Sequence changes in a nanobody designed against UPF0250 protein MB2181_01435

The target is UPF0250 protein MB2181_01435 from Nitrosomonadales.

Target sequence: MAIDPSETLIEFPCEFPIKVIGIVSEQYTDNIVRIIQKHAPNFSTDFLDMKESNQGTYISLTCNIYVTSKVQLDNLYKDLSSYPETKFVL

Starting nanobody, numbered sequentially: EVQLQASGGGFVQPGGSLRLSCAASGSLTAFRVVGWFRQAPGKEREFVSAINTFGVIVSYYADSVKGRFTISRDNSKNTVYLQMNSLRAEDTATYYCAPVTEAQFNGEPVYWGQGTQVTVSS

In silico complex, binder last:
């Protein structure tokens, strides 16, 4: 099988924007930040913007993350998307 | 603007299989996530499955379809597929494909386009 062209076009290192959509909870944002920091230790809330949905049920976390390799990015996506309260990682 | 078109619906016996296609009019990488949604008569539209179409491949499934449906993509054909196995009467619905964005979570209007009818009946 040919390699997915979108995966081969990302040039590392880069600032990669990720949007994490999940269910609002008291600890959700903190837990997402901890997951990101596991993979990108220099990440902080300075690189995060958050918006709650109009009805307050969902939260959107826009994260600018410095990534240095495809393996790092893949592992980050896996951890973010498998977190129980996450709906989607965009 | 890149458009998504659902196709591949039809009539099938319980236990049967169908494969739906969601073809993009341009590059599928114009989207981050493409999803399948369905609506039965008199019911709210509900999420079925989604897949990341740019960057990392991650798939998402509603609990009601896990183990029976498989989502996949072929970016060289700009198409997302939904393989539906072990179909049941309750899977009968119009199926739509659409980008997954914040709009679905904010109650904002979402353009759904034409769907494809799946009917599971003996």

All structures and binding effects described here come from computation, not experiment.

(1) A50H/I57T alters two CDR2 residues of the starting design, which is the current lead. A50 grazes target F88, and I57 has no stable contact. Predicted affinity turns out much lower. No reliable binding pose emerges, possibly because histidine is too bulky for the space beside target F88.

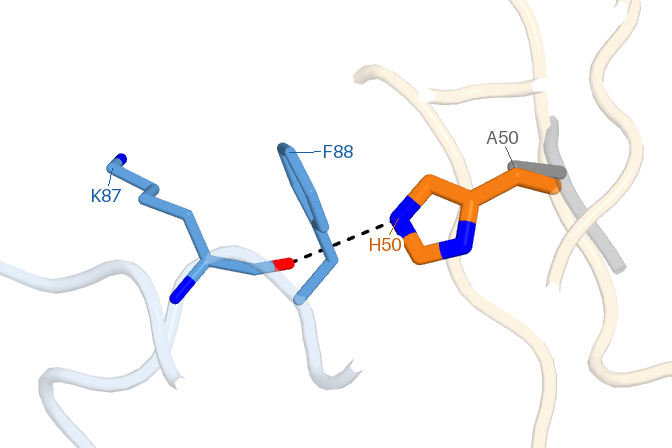
A50H near target K87 and F88, with the old side chain gray, the new one orange and target residues blue. Dashes in these pictures mark polar contacts in a single prediction; only those that persist from model to model count as bonds in the text.

(2) In R32A/E102G, the original R32 (CDR1) rests against target L90 and hydrogen-bonds to the backbone of target P17 and L90. E102 (CDR3) forms a salt bridge with target K19 and a hydrogen bond to target S60. Should these changes be made, recognition is expected to deteriorate sharply. The mutant has no dependable pose, probably because neither alanine nor glycine can supply those side-chain bonds.

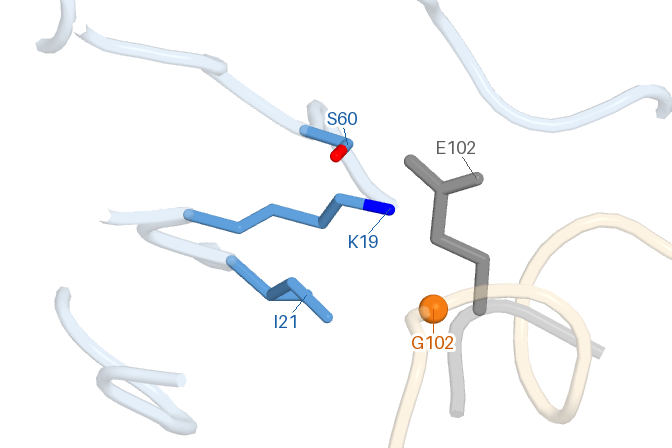
E102G with target K19, I21 and S60.

(3) T29Q/A50I/V56Y/V58N replaces T29, which has no stable contact, A50 beside target F88, V56 against target D74 and Y77, and V58, which brushes target S81. The modelled complex is far weaker than the current lead's. Q29 skims target T8, while I50, Y56 and N58 meet target F88, D74 and Y77, respectively. However, R32 no longer packs against target L90, nor V100 against target F88, suggesting that the larger side chains displace the binder.

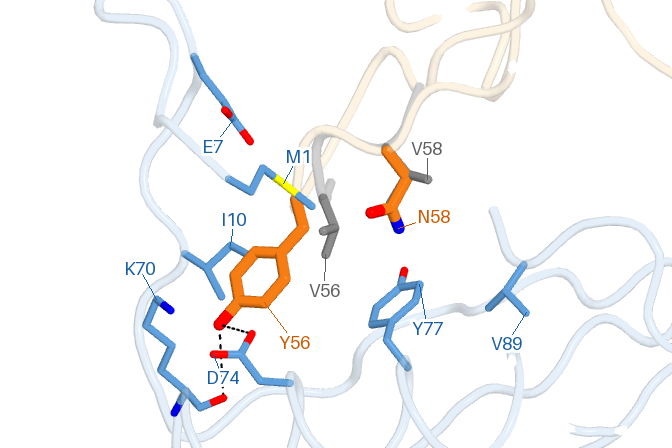
V56Y/V58N near target D74 and Y77, with the old binder superposed on the new pose.

(4) I57L/V100S/F105L changes the noncontacting I57 and two CDR3 residues: V100 lies against target F88, and F105 against target I21, Y58 and F88. This binder is predicted to bind much less tightly. No trustworthy pose is found, plausibly because both CDR3 changes reduce the nonpolar cover over target F88.

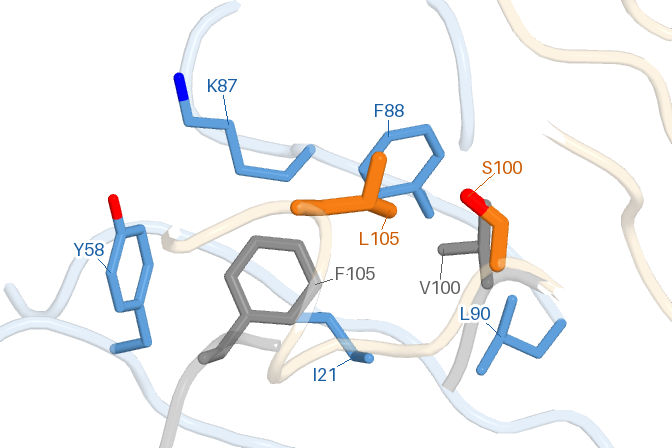
V100S/F105L near target I21, Y58, F88 and L90, with the mutant superposed on the earlier design's pose.

(5) R32L/A50L places leucine at R32, which bonds to the backbone of target P17 and L90, and at A50, next to target F88. Computed affinity falls steeply, and the pose is uncertain. Leucine cannot reproduce arginine's hydrogen bonds. All three larger residues at binder position 50 also belong to much poorer mutants, hinting at limited room, although none is tested alone.

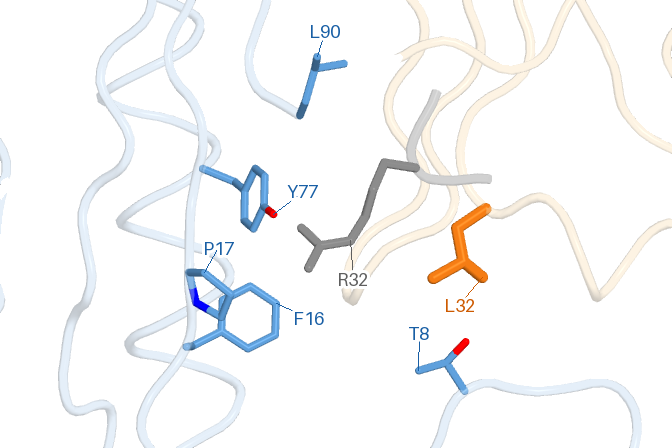
R32L with target F16, P17, Y77 and L90.

(6) T29K/R32L/T53L combines replacement of R32, the partner of target P17 and L90, with changes at T29 and T53, which lack stable contacts. Recognition is predicted to deteriorate. K29 only brushes target S6, L32 just reaches target L90, and L53 finds no partner. Loss of the arginine's hydrogen bonds is the likeliest cause.

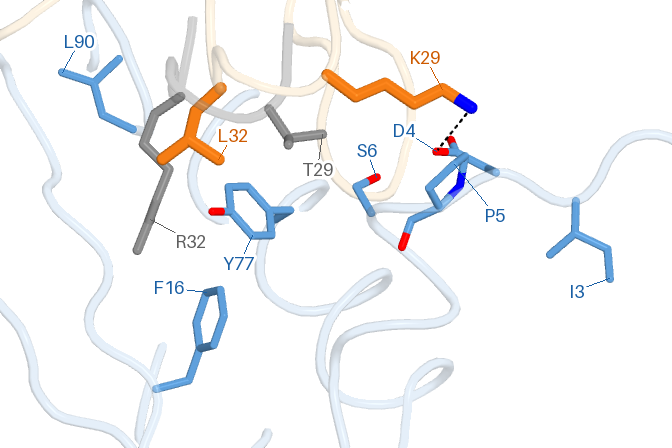
T29K/R32L near target S6, F16 and L90.

(7) T53R/G55S/F105L alters the noncontacting T53, G55 at the fringe of target S6 and E7, and F105 against target I21, Y58 and F88. The modelled complex is weaker than the current lead's. R53 grazes target S6 and E7, and S55 and F54 meet target Y77. L105 keeps target I21 and F88 but misses Y58, while V56 loses target D74 and N106 its bond to target N54. Leucine may be too small to span the patch that phenylalanine covers.

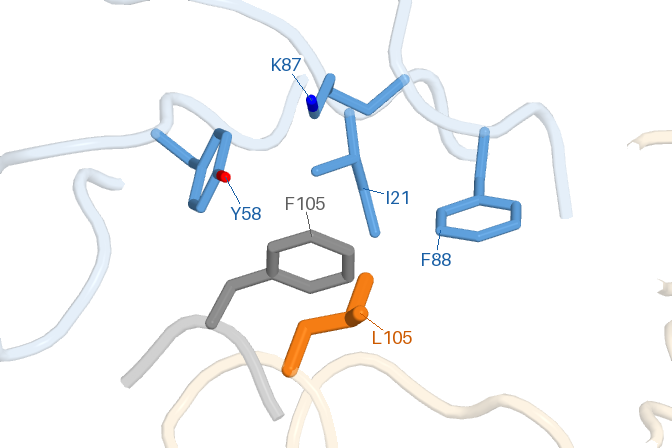
F105L with target I21, Y58, K87 and F88.

(8) T29S/A30V/I57D changes three residues in CDR1 and CDR2, none in sustained contact with the target. This binder is predicted to bind more tightly and becomes the current lead. The new residues make no stable contacts either, so their contacts do not explain the gain.

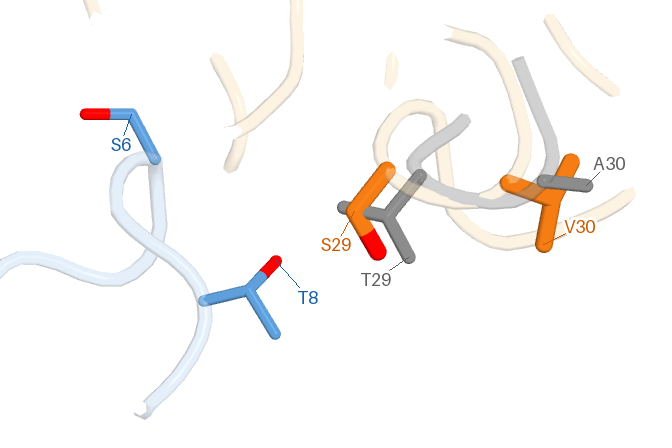
T29S/A30V near target S6 and T8.

(9) S29D/F54R/E102D replaces the noncontacting S29, F54 against target F16, and E102, which pairs with target K19 and also reaches target I21 and S60. Predicted affinity turns out lower, and the mutant is set aside. D29 hydrogen-bonds to target T8. R54 retains target F16 and adds bonds to target Y77 and the backbone of target P17 and L90. D102 keeps the salt bridge but loses target I21 and S60, so aspartate's shorter reach may outweigh the added bonds.

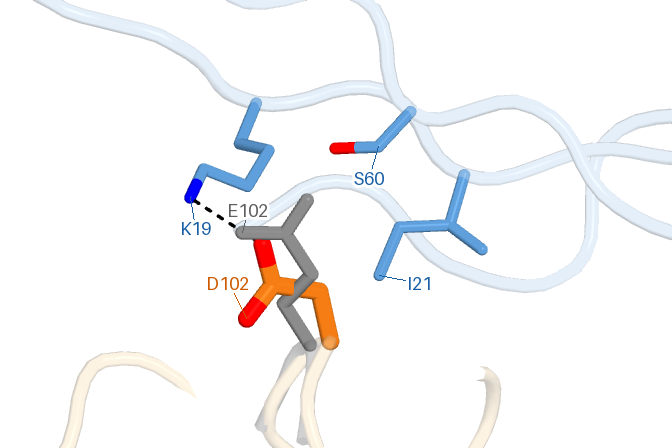
E102D with target K19, I21 and S60.

(10) R32G/T53V/F105G/N106T alters R32, which contacts target F16, P17 and L90, and T53, which skims target S6. It also replaces F105, on target I21, Y58 and F88, and N106, which touches target S53 and bonds to the backbone of target N54. Recognition is expected to deteriorate greatly. G32 and V53 have no stable partners, G105 offers only a backbone hydrogen bond to target K87, and T106 keeps only target S53. A new bond from E108 to target N54 apparently cannot offset the removal of two large interface side chains.

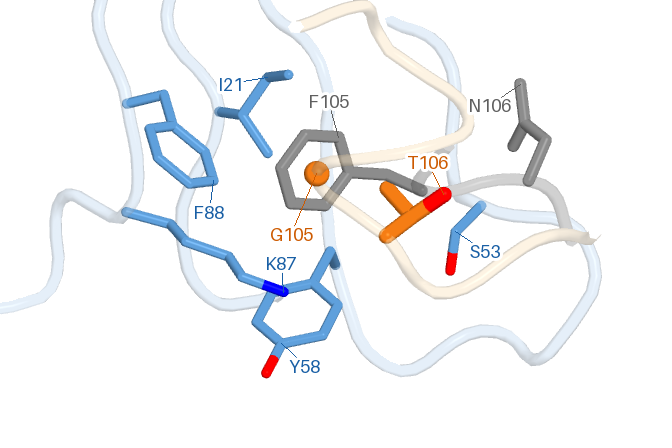
F105G/N106T near target I21, S53, Y58, K87 and F88, with the old binder superposed on the new pose.

(11) N52L/V58I changes two CDR2 residues: N52 hydrogen-bonds to the backbone of target V89, and V58 sits against target Y77. The modelled complex is tighter than the current lead's, and this mutant takes its place. L52 and F54 now meet target Y77, and I58 spans target Y77, K78 and S81. V56 trades target Y77 for K78 and gains a backbone hydrogen bond to target D74. Fuller nonpolar packing along this helix probably outweighs the lost bonds from binder positions 52 and 106 to the target backbone.

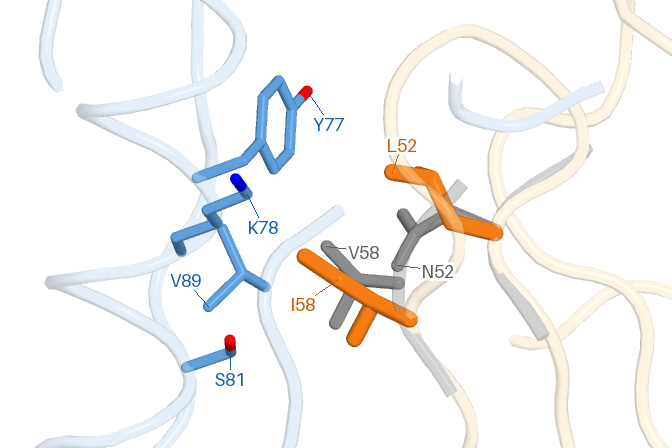
N52L/V58I with target Y77, K78, S81 and V89.

(12) V30A/D57I/P109Y/V110G restores two starting residues and changes two in CDR3; none of the four outgoing residues has a stable contact. This binder is predicted to bind more tightly and is carried forward as the current lead. The replacements also stay clear of the target, but F105 gains target K87, and N106 recovers target S53 and its bond to the backbone of target N54. An indirect adjustment of CDR3 is plausible, though no single change can be credited.

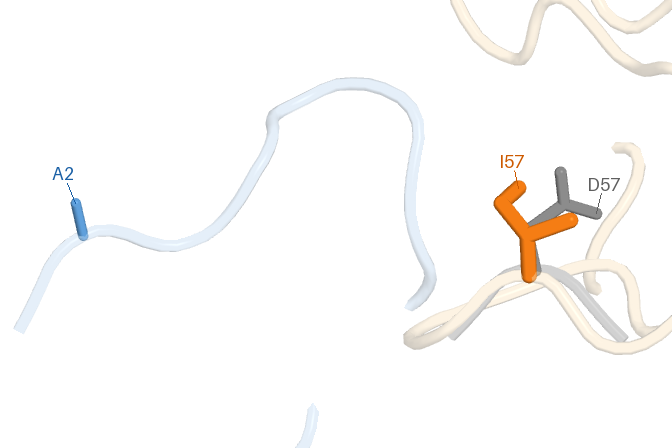
D57I with target A2.

(13) L52E/E102K replaces L52, which leans on target Y77, and E102, the partner of target K19, I21 and S60. Computed affinity turns out far lower, with no reliable pose. Lysine at 102 would face the like charge of target K19, and glutamate at 52 would put a charge where leucine covers an aromatic ring. Either could be disruptive.

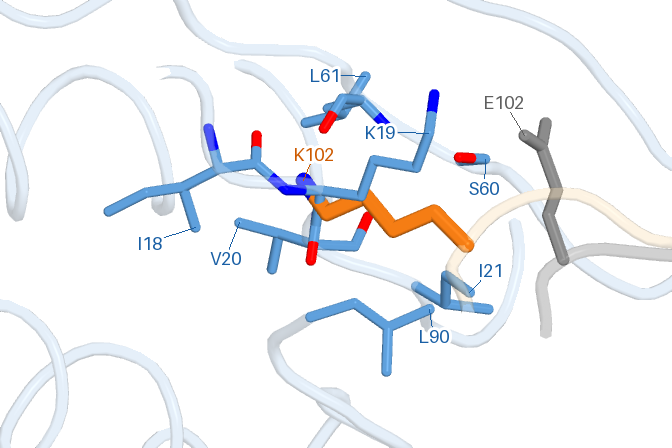
E102K near target K19, I21 and S60, with the mutant superposed on the earlier design's pose.

(14) L52I/G55D/V56T alters L52 against target Y77, G55 with its backbone bond to target E7, and V56, which touches target D74 and K78 and bonds to D74 through its backbone. Recognition is predicted to deteriorate markedly. I52 keeps target Y77, D55 instead engages target T8, I10 and K70, and T56 bonds to target D74 and meets Y77 rather than K78. S29 loses a hydrogen bond to target T8, and Y60 loses target K87. A side chain at 55 may force an unfavorable rearrangement beside the target's N-terminal segment.

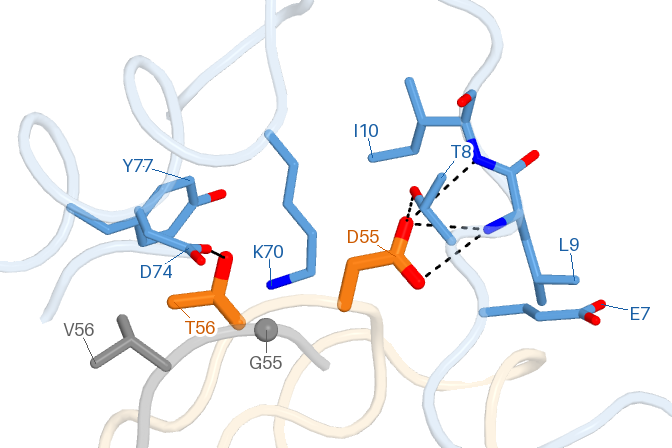
G55D/V56T near target E7, T8, I10, K70, D74 and Y77.

(15) R32H/G55S/N106D replaces R32, which touches target F16 and L90 and hydrogen-bonds to target P17, Y77 and L90. The other sites are G55, bonded to target E7, and N106, beside target S53 and N54. The modelled complex is weaker than the current lead's. D106 preserves the asparagine's contacts, but H32 retains only the packing, probably lacking arginine's reach. S55 bonds to target D74, while V56 loses its own bond there, I58 loses target K78 and F105 loses target K87.

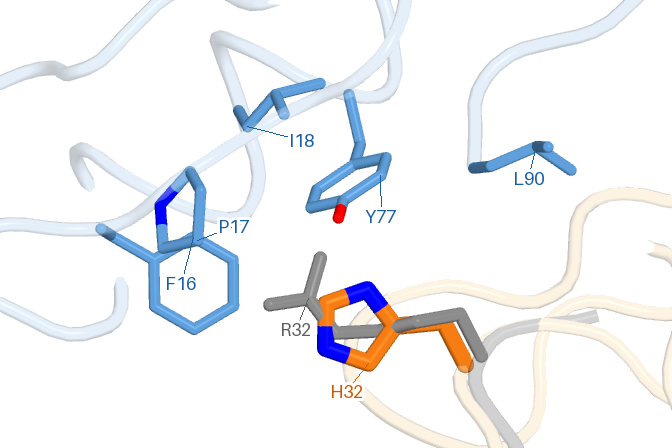
R32H with target F16, P17, Y77 and L90.

(16) V33T/F105L/E108Y changes V33 against target L90, F105 across target I21, Y58, K87 and F88, and E108, which grazes target N54. This binder is expected to bind less tightly. T33 retains target L90, Y108 has no stable partner, and L105 keeps only target F88. S29 loses its bond to target T8, and R32 its bonds to target Y77 and L90. Reduced coverage by leucine again seems a likely contributor.

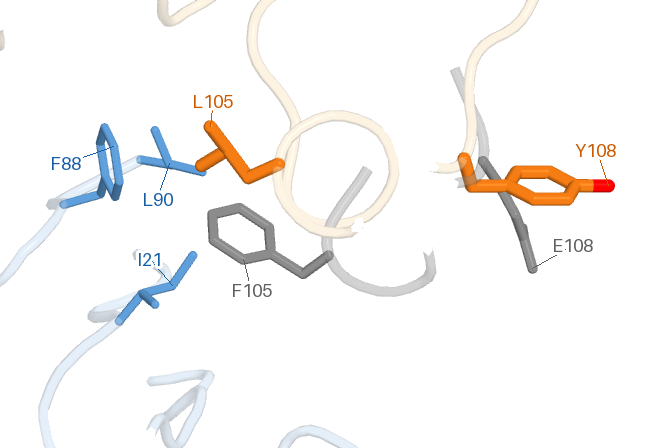
F105L/E108Y near target I21, F88 and L90, with the old binder superposed on the new pose.

The best design overall is mutant 12, which differs from the start by T29S/N52L/V58I/P109Y/V110G. It has a confidently modelled interface and is predicted to bind far better than the starting nanobody.

Final sequence: EVQLQASGGGFVQPGGSLRLSCAASGSLSAFRVVGWFRQAPGKEREFVSAILTFGVIISYYADSVKGRFTISRDNSKNTVYLQMNSLRAEDTATYYCAPVTEAQFNGEYGYWGQGTQVTVSS

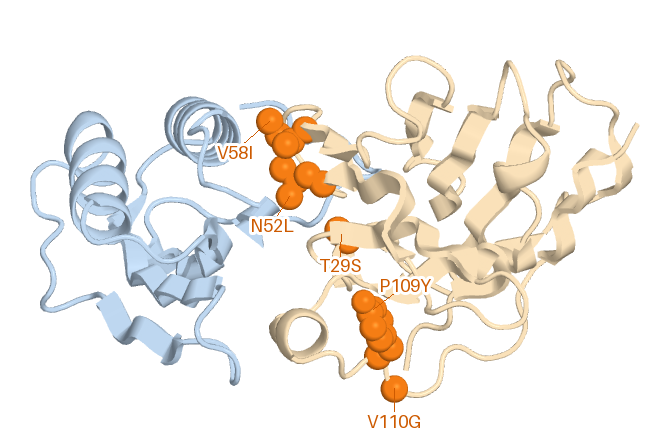
The whole final complex, with the target pale blue, the binder pale orange and side chains that differ from the start as orange spheres.

The predictions favor nonpolar cover over the target's C-terminal strand, supplied by binder V33, F47, Y60 and V100 around target F88 and L90. A large aromatic residue at binder position 105 extends this cover to target I21 and Y58. Two long charged side chains appear to anchor the interface: binder R32 bonds to target Y77 and the backbone of target P17 and L90, and binder E102 reaches both target K19 and S60. The target helix from D74 to K78 favors hydrophobic partners, namely binder L52, F54, V56 and I58. Binder S29 and N106 add peripheral hydrogen bonds to target T8 and N54.

Because changes come in groups, the cautions for individual positions are inferences. The predictions favor keeping binder A50 and G55 small, and disfavor replacing R32, shortening or reversing the charge of E102, shrinking F105, or putting polar residues at binder positions 56 and 100.